# Editing a nanobody against Immunity protein 53

The target is Immunity protein 53 of a polymorphic toxin system from Bacteroidota, possibly a single domain of it: MKIFISPLAKPDWAVDKDVFIEALRTNWKEVIINKIEDESRKYSFTWSITQNDKDVLEGKLDKDGSTFVLESEDYLLLYKCSLYCREFMPSTAHIIFYDENYSFNLELNDKLSKKDFIDVL

The starting nanobody, numbered sequentially along its chain: DVQLVESGGGLVQPGGSLRLSCAASGDTSRIILMGWYRQAPGKQRELVATIYPKGLANYADSVKGRFTISRDNAKNTVYLQMNSLRPEDTAVYYCNALSEGPGGEDIDYWGQGTLVTVSS

In silico complex, binder last:
């Protein structure tokens, strides 16, 4: 499943890339991070979480610092990583998650239960 | 509380097929993942397959292409279709449900198991 996590409205803020990357290294055992220095590229960095030499989750942050893209077949991990990404956005921002085809969209906040998240996927 | 009842186990020859069923009852509204595990004598319980509410399934490598997990959400029931059975598939098969507790904690529920014997 590929999902997008973005503000509902154009933000006046951006996720601090360097803070987020440092937190990834601290909180995730097997994470591979690729910085993208070319400002013409769509994403500023990517990361992947591995288990047994297999990628189980891939994440990206867009160059504007407002949209995360997550992809995983482990929906429990997808939920955990989604809430993790949310923590780096302003608590007052209206953040949604949605799929490529907009077959769902739902607010992502600290009141979203694991059940509610997984049931829409 | 969730109760899980397995059925469909039995004796089958190598190359044969069985279909296991697991009916969930009780407070099923918080179940987020269901699956099958198995335990052979003297071995640790191992994952066989899991399934999410909308049908995404995951399988152990040892059963890929031979076993199929499915679910009927209206009946709160999951199935394991086991084809091309081998003697090493002999085990007690347990249904599992992962539920979300009141505080967001993970709670695993287990059935009592159903025996599958594949005799060579």
């Amino acid at each position: 499943m590929k999902i997008f996590i973005s503000p509902l409205a154009k933000p006046d803020w951006a996720v601090d890339k360097d803070v987020f990357i440092e937190a990834l290294r601290t909180n995730w055992k097997e994470v591979i991070i690729n910085k993208i220095e070319d400002e013409s590229r769509k994403y500023s960095f990517t990361w992947s979480i591995t288990q047994n030499d297999k990628d189980v989750l891939e994440g990206k942050l867009d160059k504007d610092g407002s949209t995360f893209v997550l992809e995983s077949e482990d929906y429990l991990l997808l939920y955990k990583c989604s809430l993790y990404c949310r923590e780096f956005m302003p608590s007052t921002a209206h953040i949604i998650f949605y799929d490529e085809n907009y077959s769902f969209n739902l607010e992502l906040n600290d009141k979203l239960s694991k059940k509610d998240f997984i049931d829409v996927l | 509380d969730v109760q899980l009842v397995e059925s469909g186990g039995g004796l089958v020859q190598p190359g044969g097929s069985l279909r296991l069923s697991c009916a969930a009852s009780g407070d099923t509204s918080r179940i987020i993942l269901m699956g099958w595990y198995r335990q052979a004598p003297g071995k640790q319980r191992e994952l066989v397959a899991t399934i999410y509410p909308k049908g995404l399934a995951n399988y152990a490598d040892s059963v890929k292409g031979r076993f199929t997990i499915s679910r009927d959400n209206a009946k709160n029931t999951v199935y394991l279709q086991m084809n091309s059975l081998r003697p090493e598939d002999t085990a007690v098969y347990y249904c599992n449900a992962l539920s979300e507790g009141p505080g967001g904690e993970d709670i695993d529920y287990w059935g009592q198991g159903t025996l599958v014997t594949v005799s060579s």

All structures and binding effects here are computed estimates that only experiments could confirm.

Variant 1. R30Q in CDR1 with Y52F in CDR2 is predicted to be strongly unfavorable for binding. Originally, Arg30 lies against target Lys115, while Tyr52 packs against target Tyr75 and Ile118 and hydrogen-bonds to the Tyr75 backbone. The variant has no reliable pose. Losing the tyrosine hydroxyl may matter, but the edits are not tested separately.

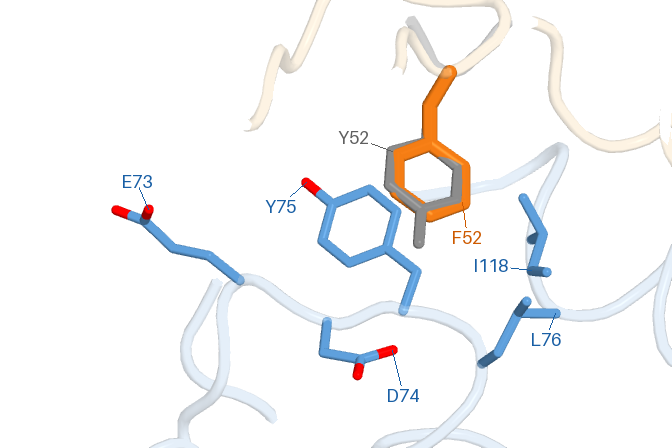
Y52F near target Glu73, Asp74, Tyr75, Leu76 and Ile118, with the old side chain gray, the new one orange and target residues blue. Each close-up shows one of several predicted models, with close polar atoms joined by dashes; the discussion ignores those that don't recur across predictions.

Variant 2. After I32L in CDR1, the modelled interface is plausibly more stable. Leucine keeps isoleucine's packing against target Lys114 and Lys115 and also reaches Ile118, although binder Arg30 loosens from Lys115. Branching farther from the backbone probably fits this helix's nonpolar surface better. This becomes the running best.

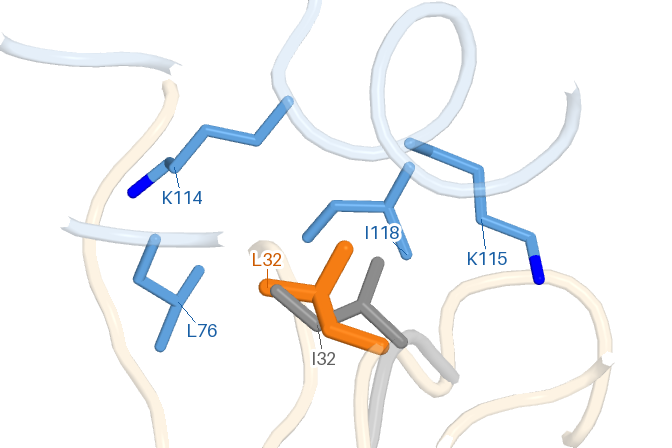
I32L near target Leu76, Lys114, Lys115 and Ile118.

Variant 3. With R30G and CDR2's L56G, predicted engagement of the target intensifies. Position 30 only grazes target Lys115 before and after. Gly56 gives up leucine's packing on target Glu73 and Tyr75, while binder Lys54 gains packing on target Val120. Less bulk may let the loops settle. Both edits join the running best.

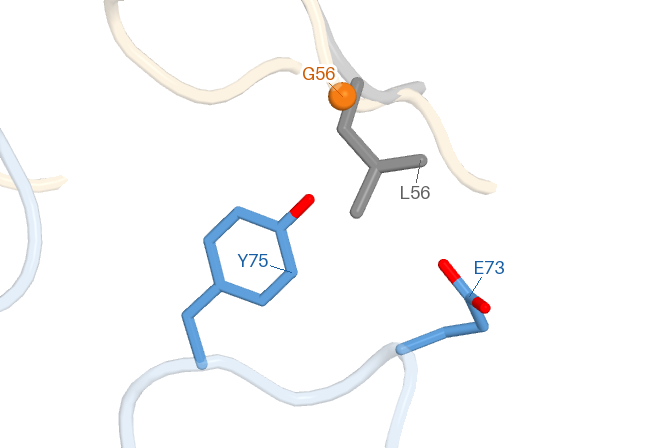
L56G near target Glu73 and Tyr75.

Variant 4. N58E with CDR3's D106W is computed to be very unfavorable for binding. In the running best, Asn58 hydrogen-bonds to the backbone of target Glu73, and Asp106 forms a salt bridge with target Lys114. No dependable pose emerges. Glutamate may be repelled by the acidic loop, and tryptophan cannot form the salt bridge.

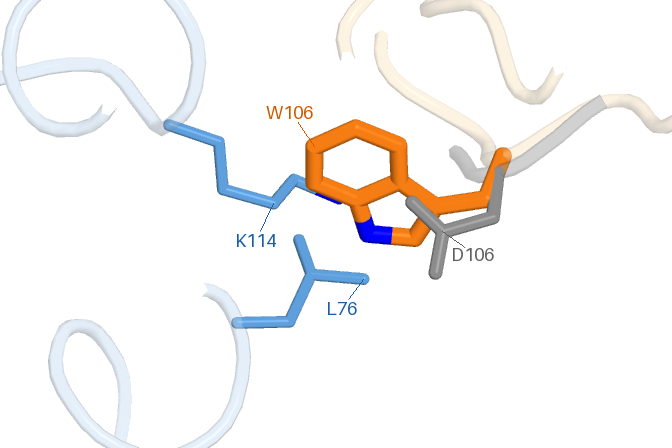
D106W overlaid on the earlier pose, near target Leu76 and Lys114.

Variant 5. After L32P, Y52L, P53L and N58W, the predicted interface is plausibly far less stable. Leu32, Tyr52 and Pro53 all pack against target Ile118 in the running best, and Asn58 bonds to Glu73. The variant cannot be placed confidently. Moving prolines may reshape both loops, but no single cause can be identified.

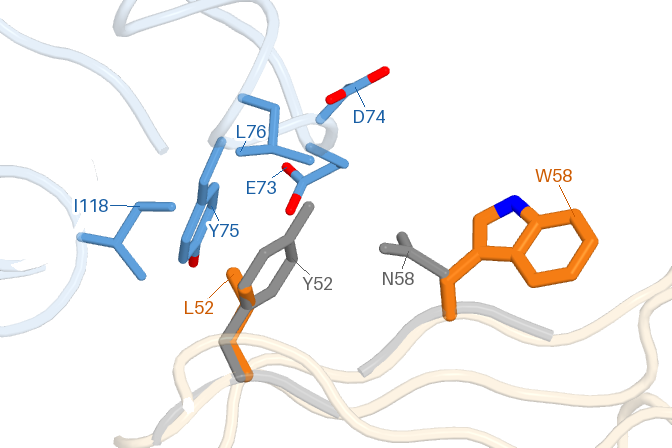
Y52L and N58W overlaid on the earlier pose, near target Glu73, Asp74, Tyr75, Leu76 and Ile118.

Variant 6. With G30D and Y52R, predicted engagement wanes sharply. Gly30 has little contact to lose, whereas Tyr52 sets its ring against target Tyr75 and Ile118. A flexible, charged arginine probably suits that surface poorly, though the variant's pose is too uncertain to tell.

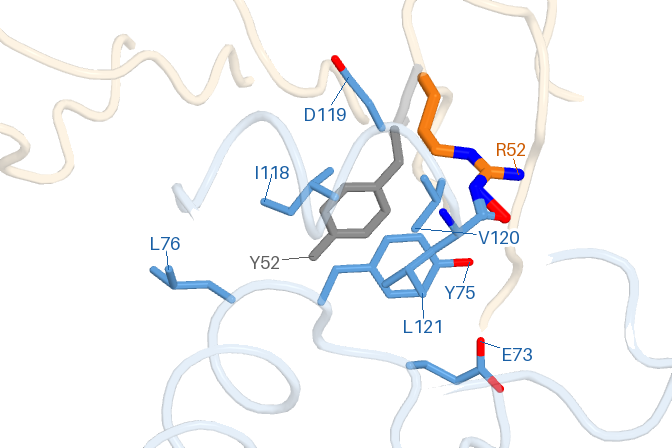
Y52R near target Glu73, Tyr75, Leu76, Ile118, Asp119, Val120 and Leu121.

Variant 7. E100Y in CDR3 is predicted to be unfavorable for binding. Glu100 packs against target Lys114 and hydrogen-bonds to the Lys115 backbone, while tyrosine merely brushes Lys114. Binder Leu32 also loses target Ile118, and binder Gly104 loses its backbone bond to Lys114. A carboxylate likely suits this lysine-bearing stretch of helix better than a ring does.

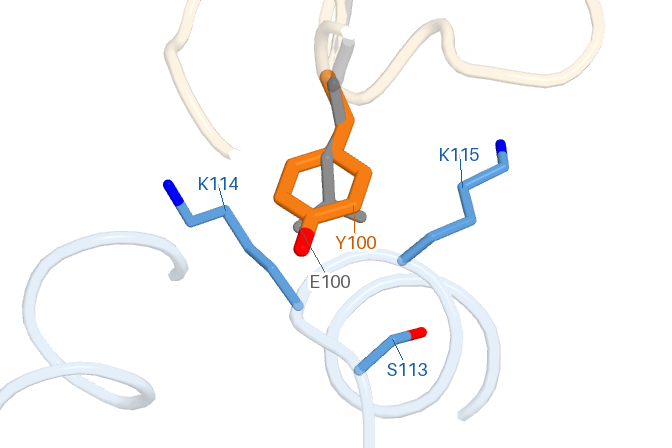
E100Y near target Ser113, Lys114 and Lys115.

Variant 8. After M34R, N58M, G103L and D106N, the computed interface is plausibly more stable. Met58 trades a hydrogen bond for packing on target Glu73 and Asp74, and Asn106 replaces the salt bridge to target Lys114 with a hydrogen bond. Positions 34 and 103 make no lasting target contact before or after. Elsewhere, binder Ser29 gains a backbone bond to Lys115, Leu33 packs on Leu76, and Tyr52 bonds to the Glu73 backbone. The broader contact may explain the gain, which belongs to the edits jointly. All four enter the running best.

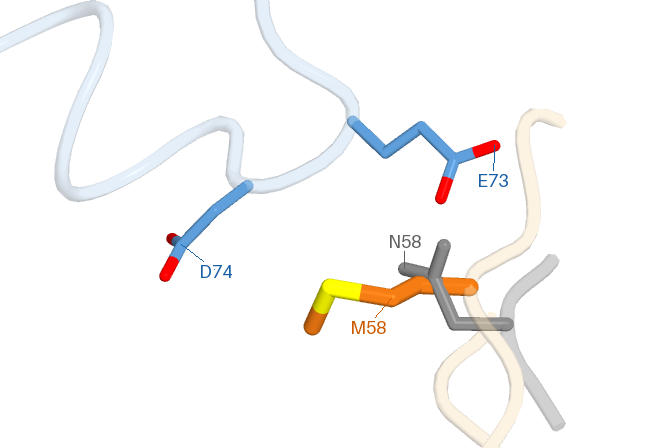
N58M near target Glu73 and Asp74.

Variant 9. With L32K and K54H, modelled engagement falls steeply. In the running best, Leu32 packs on target Lys114, Lys115 and Ile118, while binder Lys54 bonds to the Val120 backbone and packs on Val120 and Leu121. No trustworthy pose remains. Lys32 may be repelled by the target lysines, and histidine may lack the reach needed at position 54.

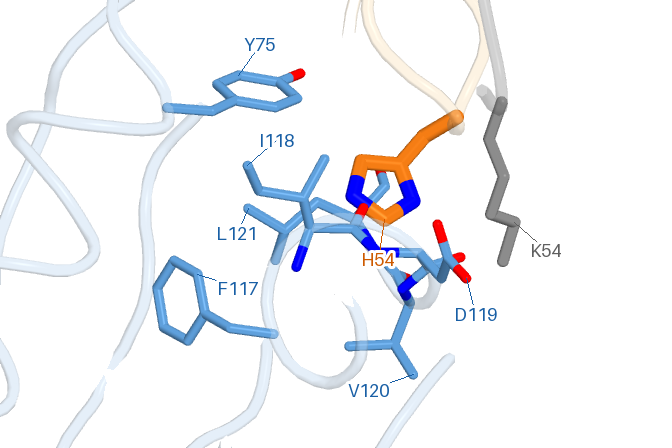
K54H overlaid on the earlier pose, near target Tyr75, Phe117, Ile118, Asp119, Val120 and Leu121.

Variant 10. Y52V alone is predicted to be highly unfavorable for binding. Tyr52 now bonds to the backbones of target Glu73 and Tyr75 and packs on Tyr75. Valine offers neither ring nor hydroxyl, and the pose becomes unreliable. This isolated edit points to Tyr52 as an anchor.

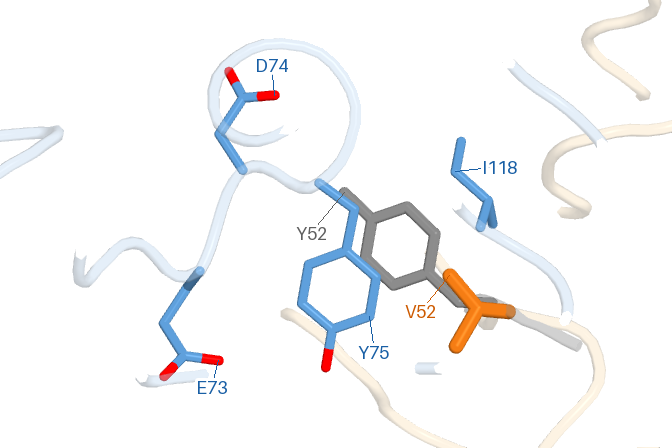
Y52V near target Glu73, Asp74, Tyr75 and Ile118.

Variant 11. After S29G, L33Y, P53M and G56Y, the modelled interface is plausibly much less stable. Position 29 keeps its backbone bond to target Lys115, and position 33 still packs on Leu76. Tyr56 adds a hydrogen bond to Glu73 and packing on Glu73 and Tyr75. However, Met53 abandons proline's contact with Ile118 and only skims Asp119, while binder Met58 loses Asp74. These losses, or altered loop shape, may outweigh the new contacts.

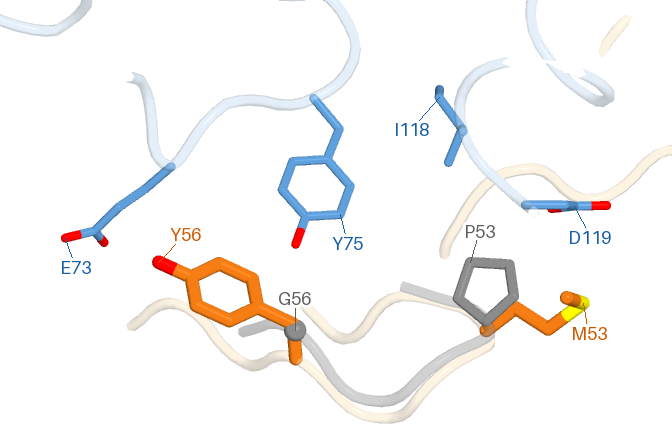
G56Y and P53M near target Glu73, Tyr75, Ile118 and Asp119.

Variant 12. With I31T, P53A, K54S and L98F, predicted engagement wanes markedly. Beforehand, Ile31 bonds through its backbone to target Lys115, Pro53 and Lys54 cover target Ile118, Val120 and Leu121, and Leu98 grazes Leu76. The variant has no convincing placement. Shortening residues 53 and 54 may weaken the hold on the target's C-terminal end, though the other edits could contribute.

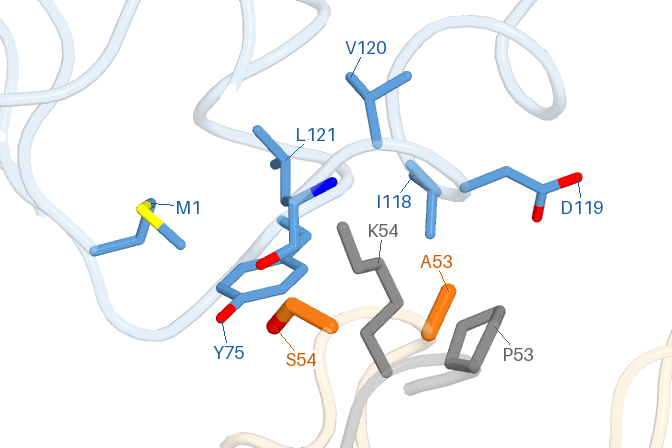
K54S and P53A overlaid on the earlier pose, near target Met1, Tyr75, Ile118, Asp119, Val120 and Leu121.

Variant 13. G30A with Y52L is computed to be strongly unfavorable for binding. Gly30 scarcely meets target Lys115, but Tyr52 supplies packing and bonds to target Glu73 and Tyr75. The pose is uncertain. Leucine cannot make side-chain hydrogen bonds, so the result fits the other Tyr52 replacements.

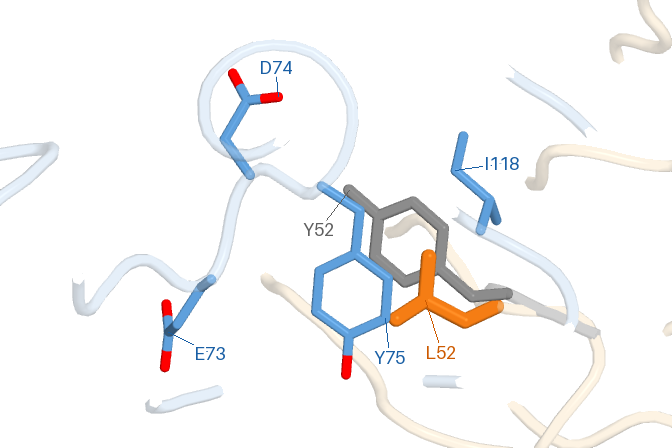
Y52L overlaid on the earlier pose, near target Glu73, Asp74, Tyr75 and Ile118.

Variant 14. After L98F and N106Y, the predicted interface is plausibly far less stable. Leu98 lightly touches target Leu76, and Asn106 bonds to target Lys114. With two rings in their place, no firm pose is found. Crowding is possible, as with the earlier tryptophan at position 106.

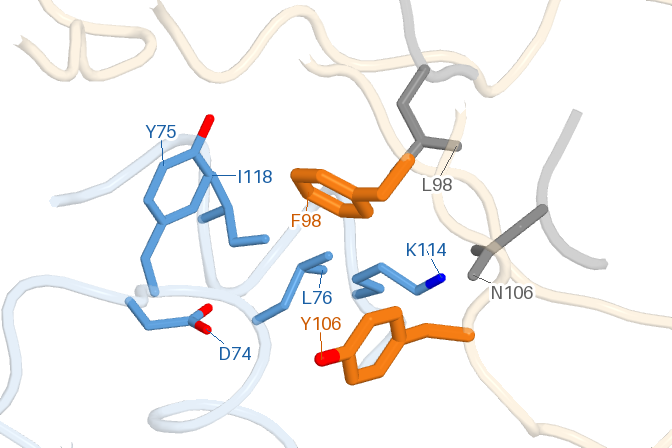
L98F and N106Y near target Asp74, Tyr75, Leu76, Lys114 and Ile118.

Variant 15. With S29V and G56S, computed engagement drops sharply. Ser29 bonds to target Lys115 through its backbone, which valine also has, and Gly56 hardly reaches target Tyr75. These contacts do not explain why the variant lacks a reliable pose.

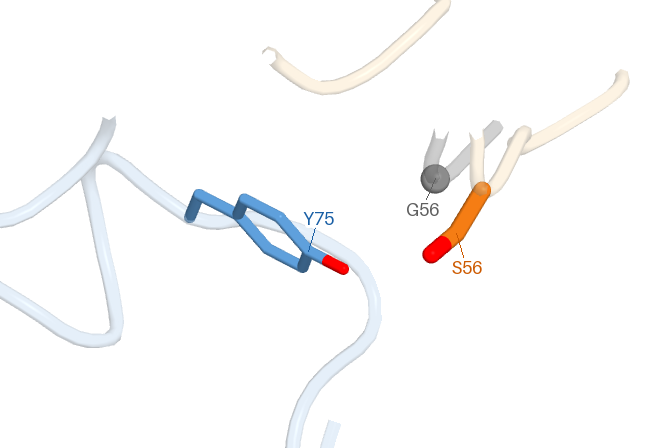
G56S overlaid on the earlier pose, near target Tyr75.

The overall best is variant 8, carrying R30G, I32L, M34R, L56G, N58M, G103L and D106N. It has a confidently modelled interface and is predicted to bind far better than the starting design: DVQLVESGGGLVQPGGSLRLSCAASGDTSGILLRGWYRQAPGKQRELVATIYPKGGAMYADSVKGRFTISRDNAKNTVYLQMNSLRPEDTAVYYCNALSEGPLGENIDYWGQGTLVTVSS

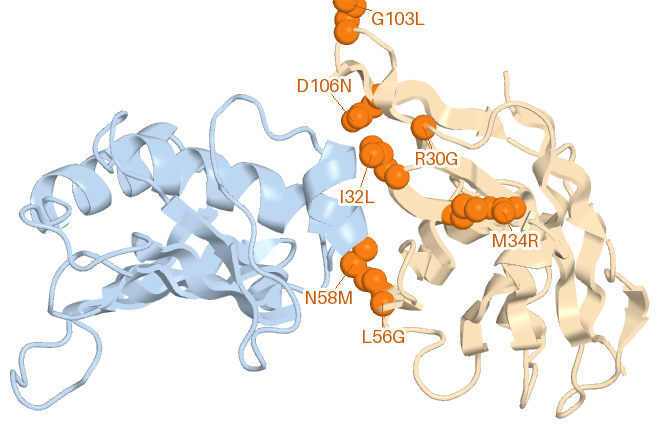
The final complex, with the target pale blue, the binder pale orange and side chains that differ from the start as orange spheres.

The predictions favor a binder that spans two patches of this target. At target Glu73 to Leu76, they favor Tyr52 for its ring and hydrogen bonding, with Leu33 and Met58 packing alongside. At target Lys114 to Leu121, they favor leucine at position 32, a carboxylate at 100 and a compact polar side chain at 106. Pro53 covers target Ile118, the long binder Lys54 reaches Val120 and Leu121, and the backbones of binder residues 29, 31 and 104 bond to the two helix lysines. Glycines at 30 and 56 are favored as a pair.

The clearest things to avoid are replacing Tyr52 and putting tyrosine at position 100. With less certainty, since they appear only in combinations, the predictions also disfavor aromatic residues at 98 and 106, lysine or proline at 32, and replacements of Pro53 or Lys54.